# Redesigning a helical minibinder against a CSN8/PSMD8/EIF3K domain

The surface covered by the binder was mostly helical, with a patch of methionine, leucine, alanine and aromatic side chains bordered by aspartates. It belongs to a CSN8/PSMD8/EIF3K domain-containing protein from Pentapetalae, and the sequence used may represent just one domain of that protein.

Target sequence: MDFGRLTEALASKSYDKIADICDDLMLQAAAEGIAYKDEWPYAIHFLGYFYVDDINSARFLWKSIPSTIKENRPELVAIWKIGQKLWVRDHRGVYEAIHELDWCQEVQGLLAAFSGKSL

Starting binder, 93 residues: SDEKRKIAKEIKEILKEYREDVLKLLKKGDNDEEEKKELIDKYDRKLVRFFDDDLIQFLIFRFLKKIIKSDKEEKDKLADQFYIVLVRKIESN

The starting binder laid its third helix across this patch, while its fourth helix reached target L27, A30 and A31. All structures and statements about binding here came from computed predictions, not measurements. Each variant was built on the running best and compared with it, and every change refers to a binder residue.

## 1. K66E

Binder K66, on helix 3, formed a salt bridge with target D24. With glutamate in its place, the variant underperformed in silico and was dropped. No reliable binding arrangement emerged, so the new contacts were unknown. The charge reversal probably turned attraction into repulsion at the acidic edge of the site.

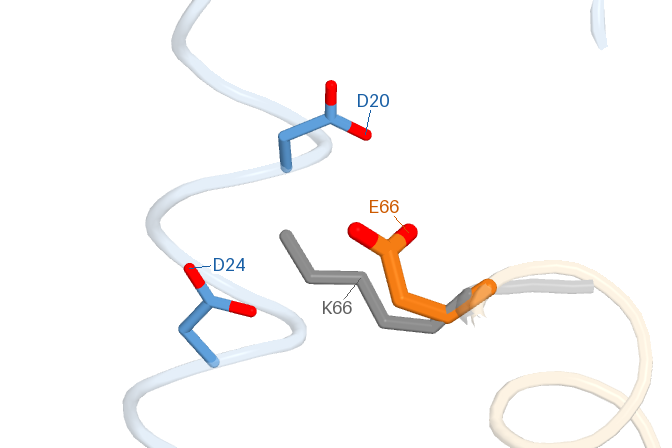
K66E near target D20 and D24, with the old side chain in gray, the new one in orange and target residues in blue. Throughout, dashed lines are the polar contacts of just the one model drawn; the text goes by what most predictions agree on, which may be fewer bonds.

## 2. L59I and V85I

Binder L59 on helix 3 rested against target M26, and V85 on helix 4 against target A30 and A31. The double change scored below the running best. I85 kept the alanine contacts, but I59 shifted to target L27, and binder D54, L55 and F82 lost contacts with target K63, S64 and L27, respectively. Even these conservative changes may have altered how the helices sat, though neither could be blamed alone.

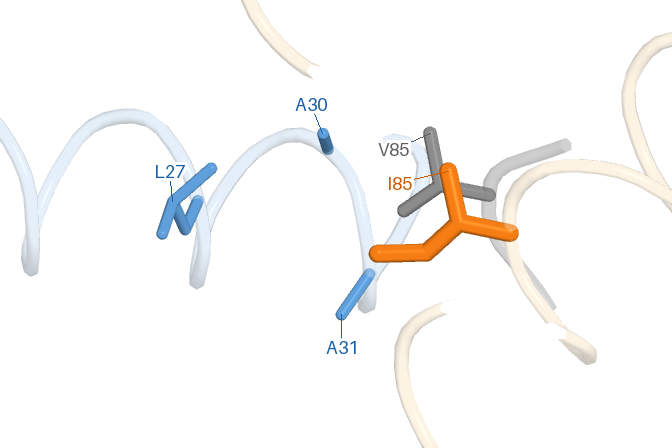
V85I beside target L27, A30 and A31.

## 3. I84S

Binder I84, on helix 4, only grazed target A31. Shrinking it to serine was predicted to be harmless, but brought no gain and was not kept. S84 brushed the same alanine, suggesting that this peripheral position contributed little whether hydrophobic or polar.

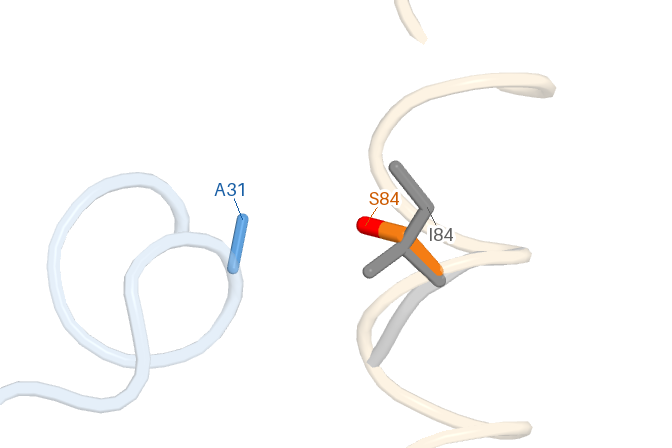
I84S next to target A31.

## 4. L55Y and F58W

On helix 3, binder L55 touched target S64, while F58 nestled among target M26, Y49, F60 and L61. Enlarging both was expected to hurt binding badly. The complex could not be modelled with confidence. Tryptophan may have overfilled the pocket, or tyrosine may have crowded its rim, but the paired changes left that unresolved.

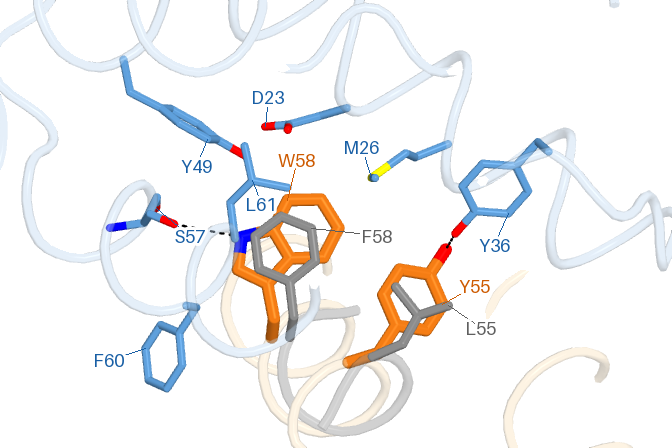
F58W and L55Y among target D23, M26, Y36, Y49, S57, F60 and L61.

## 5. R62F

Binder R62, on helix 3, formed salt bridges with target D23 and D54, hydrogen-bonded to target S57 and lay against target Y49. Phenylalanine scored level with the running best and was not adopted. Its ring contacted target D23, Y49, S57 and F60, while binder K65 picked up a salt bridge to target D23. New packing and this replacement charge pair may have offset the losses, which included the bridge from binder D54 to target K63.

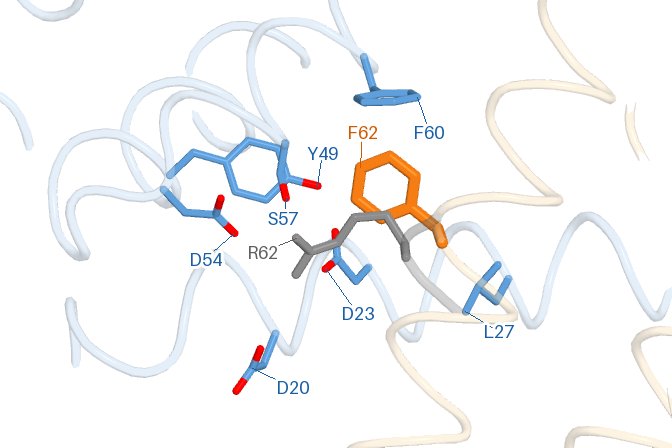
R62F with target D20, D23, L27, Y49, D54, S57 and F60.

## 6. F58Y and F61Y

Binder F58 occupied the pocket lined by target M26, Y49, F60 and L61, and F61, a helical turn away, lay on target S57 and F60. The variant with both tyrosines outperformed the running best in silico and replaced it.

The rings retained most of their packing. Y58 added hydrogen bonds to target D23, H45 and Y49, and Y61 added one to target N56. The hydroxyls probably found polar partners around the hydrophobic patch without displacing the rings, although the credit belonged to the pair.

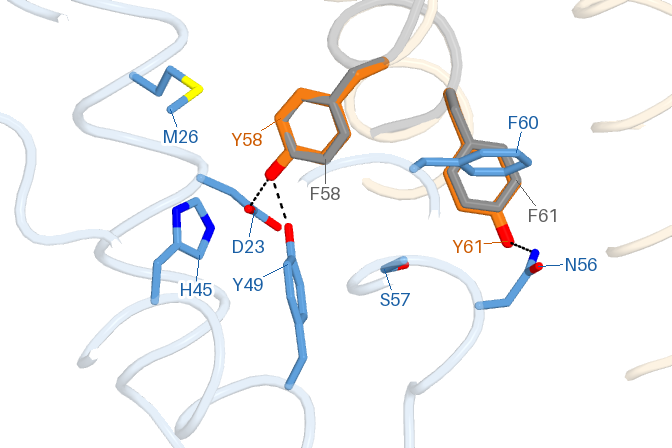
F58Y and F61Y among target D23, M26, H45, Y49, N56, S57 and F60.

## 7. R88W

Binder R88, on helix 4, now hydrogen-bonded to the backbone of target A30 and A31. Tryptophan here was predicted to be harmful, so arginine stayed. W88 made no lasting target contact. A rigid ring seemed a poor substitute for a flexible donor able to reach the carbonyls at the end of a target helix.

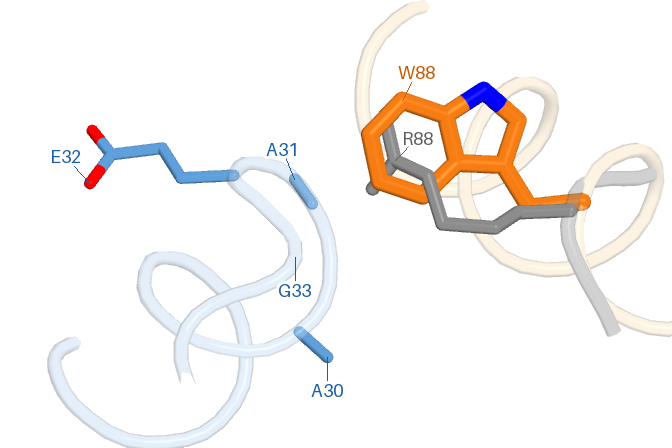
R88W near target A30, A31, E32 and G33.

## 8. D44F

Binder D44, on helix 2, had no consistent contact with the target. The phenylalanine variant scored above the running best and was carried forward. F44 reached target F60, which binder Y58 and Y61 already touched. The gain likely came from covering more of that aromatic side chain, bringing helix 2 into the interface.

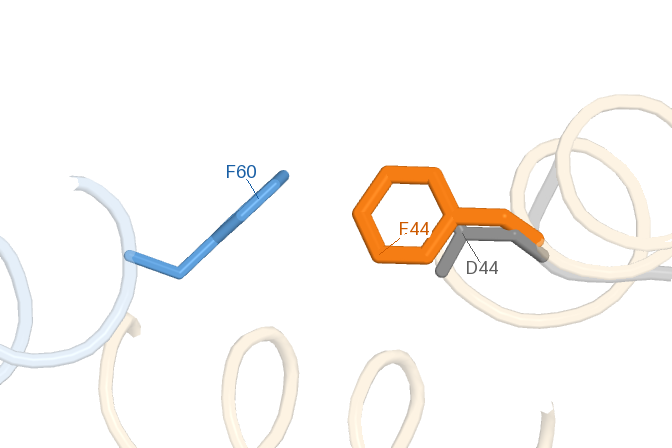
D44F beside target F60.

## 9. K69F

Binder K69, on helix 3, paired with target D20 in a salt bridge. Replacing it with phenylalanine was expected neither to help nor to hurt, and lysine was retained. F69 found no stable partner, but binder K66 took up the bridge to target D20, which may have covered the loss.

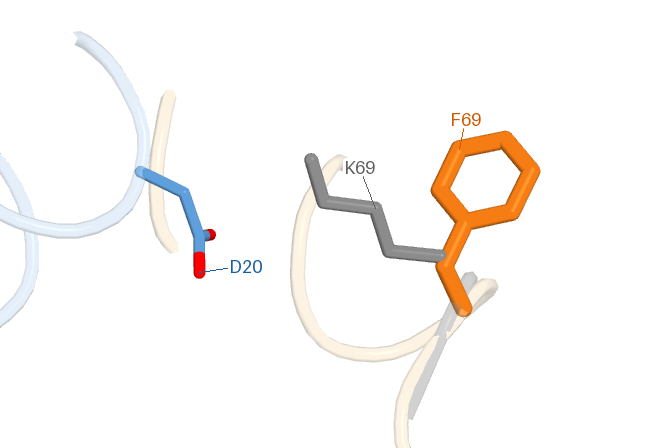
K69F near target D20.

## 10. L55H and L59N

These helix 3 leucines touched target S64 and M26, respectively. The variant with both made polar underperformed by a wide margin in silico. H55 lay against target Y36 and hydrogen-bonded to it, N59 only skimmed target L27 and A30, and binder Y58 lost its packing against target Y49. A new hydrogen bond apparently could not repay the lost hydrophobic contact, though the separate effects were unknown.

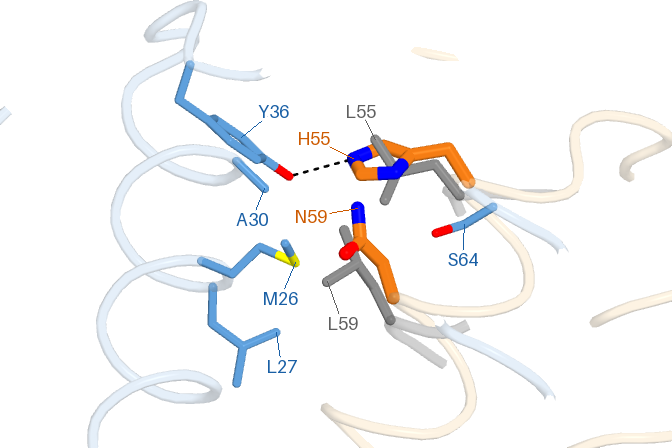
L55H and L59N with target M26, L27, A30, Y36 and S64.

## 11. Y58R

Binder Y58 hydrogen-bonded to target D23, H45 and Y49, with its ring against target M26, F60 and L61. Arginine scored far below the running best and yielded no dependable model of the complex. Despite the nearby aspartate, this largely hydrophobic pocket probably suited a neutral ring much better than a buried charge.

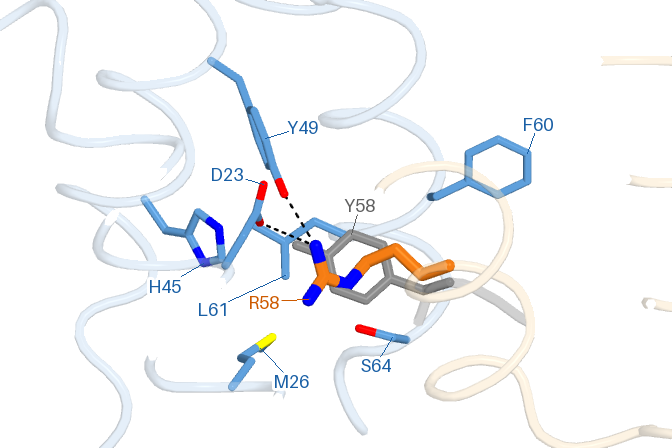
Y58R among target D23, M26, H45, Y49, F60, L61 and S64.

## 12. L78I and R88A

On helix 4, binder L78 made only glancing contact with target L27, while R88 bonded to the backbone of target A30 and A31. Together the changes were expected to hurt binding, and both were discarded. Neither new residue held a target contact. Losing the backbone hydrogen bonds was a plausible cause, given R88W, but L78I could also have contributed.

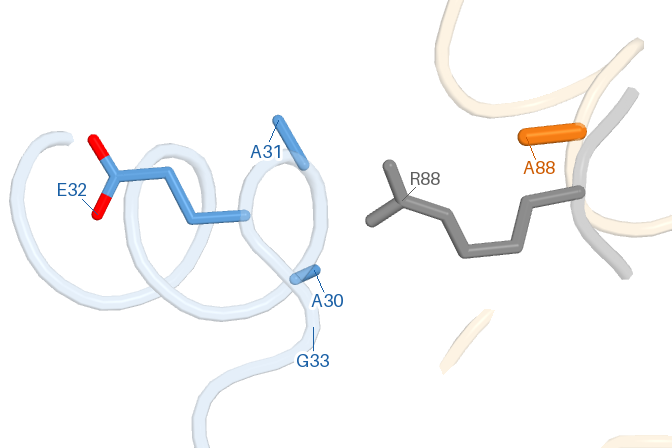
R88A near target A30, A31, E32 and G33.

## 13. R88K

Binder R88, the donor to the backbone of target A30 and A31, was next exchanged for lysine. This was predicted to be harmless, though without enough benefit to displace arginine. K88 kept the hydrogen bond to target A31, suggesting that another long, positively charged donor could do the job.

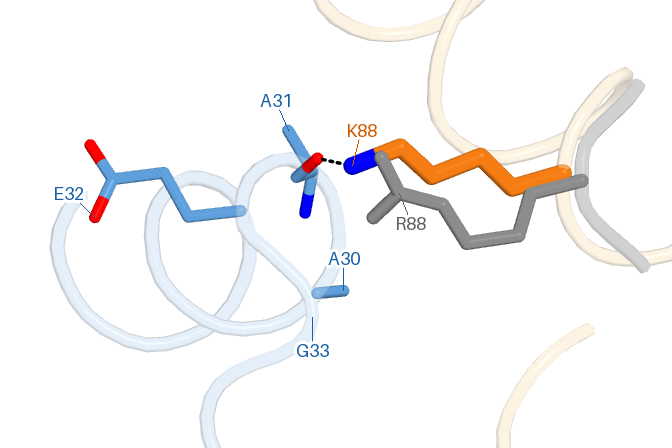
R88K beside target A30, A31, E32 and G33.

## 14. R88Y

Tyrosine took the place of binder R88 and its bonds to the backbone of target A30 and A31. The variant underperformed in silico. Y88 had no persistent target contact, so a hydroxyl on a stiff ring apparently could not stand in for arginine or lysine. Binder Q81 also lost touch with target A31, but that had happened harmlessly with R88K.

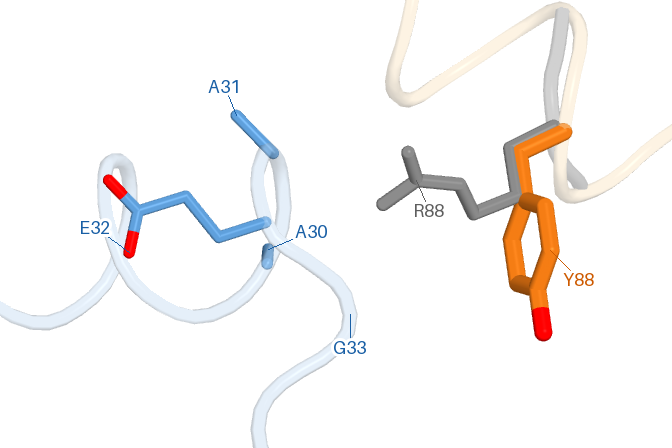
R88Y near target A30, A31, E32 and G33.

## 15. V22A and R88Y

Binder V22, on helix 1, made no regular target contact, whereas R88 bonded to the backbone of target A30 and A31. The combination was predicted to be very harmful. Y88 merely brushed target A30, A31 and G33, and binder K69 and F82 lost target D20 and L27, respectively. The drop exceeded that of R88Y alone, implicating V22A. Direct contacts did not explain its effect, though it may have loosened the binder's own packing.

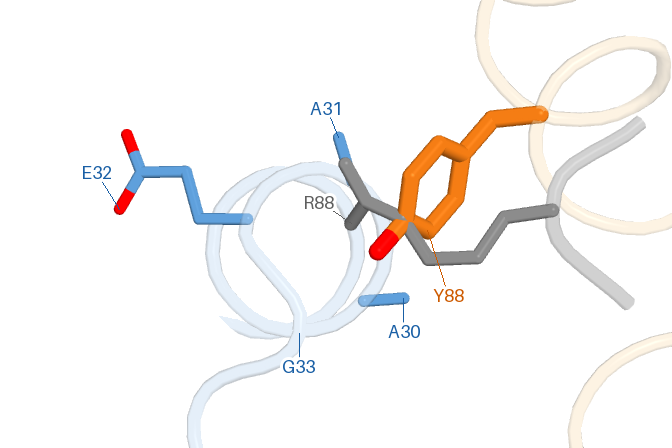
R88Y, from the variant also carrying V22A, with target A30, A31, E32 and G33.

## 16. R62V

Binder R62 still formed salt bridges with target D23 and D54 and hydrogen bonds with target Y49 and S57. With valine there, the variant scored far above the running best and took its place.

V62 sat against target D23 and L27. Binder K65 gained a salt bridge to target D23 and a hydrogen bond to target S57, and binder K66 settled against target L27, while Y58 gave up its bond to target D23. A compact hydrophobic residue probably fitted beside the leucine and left room for K65 to serve the polar groups. Phenylalanine had also let K65 reach target D23 without a net gain, so size likely mattered.

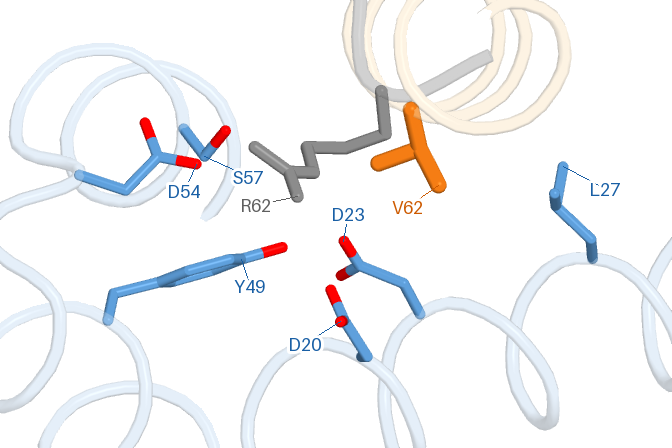
R62V with target D20, D23, L27, Y49, D54 and S57.

## 17. Y61H

Binder Y61 lay across target N56, S57 and F60. Histidine scored about even with the running best and was not kept. H61 stayed against target S57 and F60 and hydrogen-bonded to the serine, so a smaller ring seemed adequate here.

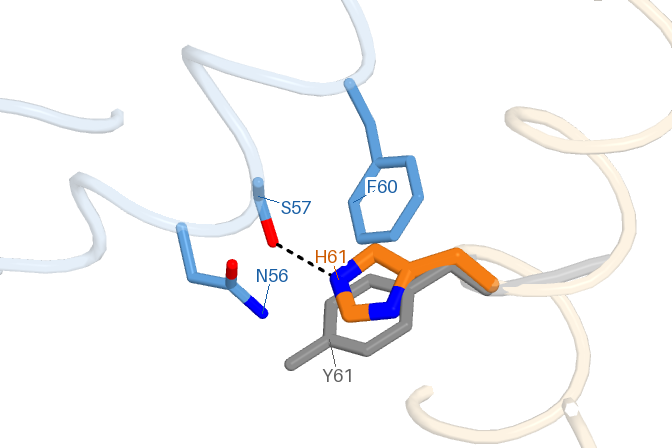
Y61H beside target N56, S57 and F60.

## 18. Y58H and V62E

Binder Y58 contacted target M26, F60 and L61 and hydrogen-bonded to target H45 and Y49, while V62 touched target D23 and L27. The pair of changes underperformed in silico. H58 lost target M26 and H45. E62 hydrogen-bonded to target Y49 and S57, but left target L27 and brought a negative charge close to target D23. Poorer pocket filling, repulsion or both could have been responsible.

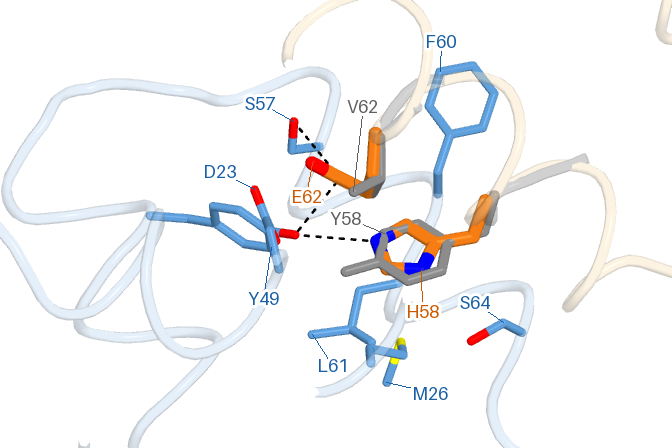
Y58H and V62E among target D23, M26, Y49, S57, F60, L61 and S64.

## 19. Y61W

Binder Y61, resting on target N56, S57 and F60, was enlarged to tryptophan. The change was predicted to be harmless but no more helpful, and tyrosine remained. W61 preserved those contacts and added a hydrogen bond to target S57. Together with Y61H, this suggested a position open to rings of different sizes.

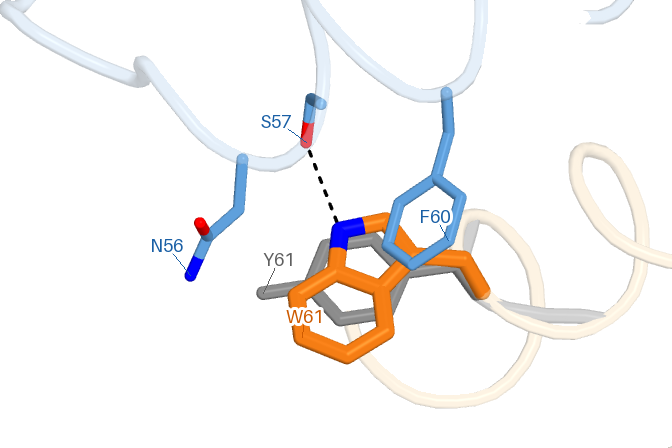
Y61W beside target N56, S57 and F60.

## The resulting design

The best design overall was variant 16, carrying D44F, F58Y, F61Y and R62V. It far outperformed the starting binder in silico, and its interface was predicted with confidence.

Final binder: SDEKRKIAKEIKEILKEYREDVLKLLKKGDNDEEEKKELIDKYFRKLVRFFDDDLIQYLIYVFLKKIIKSDKEEKDKLADQFYIVLVRKIESN

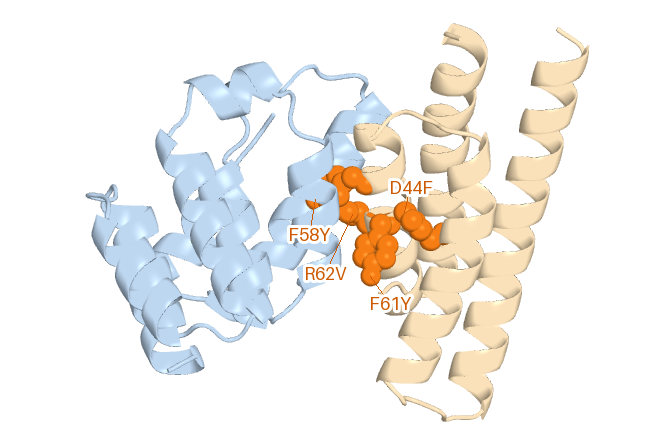
The whole final complex, with the target in pale blue, the binder in pale orange and side chains that differ from the start as orange spheres.

## What this target wants from a binder

The predictions favored an aromatic center on helix 3. Tyrosine at binder position 58 filled the pocket at target M26, F60 and L61 and hydrogen-bonded to target H45 and Y49. Position 61 accepted tyrosine, histidine or tryptophan over target S57 and F60, and phenylalanine at 44 extended the cover of target F60. Small, hydrophobic valine did best at 62, beside target L27, and the leucines at 55 and 59 were never bettered.

Around this center, the models favored positive charge facing the aspartates: binder K65 toward target D23 and D54, and K66 toward target D24, with K69 more dispensable. On helix 4, F82 and V85 covered target L27, A30 and A31, and position 88 preferred arginine or lysine to reach the target backbone.

The predictions argued against negative charge facing the acidic edge, arginine at 58, aromatic rings at 88 and trimming binder V22 to alanine. Enlarging 55 and 58 together, or making 55 and 59 polar together, was also predicted to be very costly. Extra hydrogen bonds and salt bridges did not by themselves improve predicted binding, and the most promising side chains were those that fitted the hydrophobic patch while leaving their neighbors free to meet its polar rim.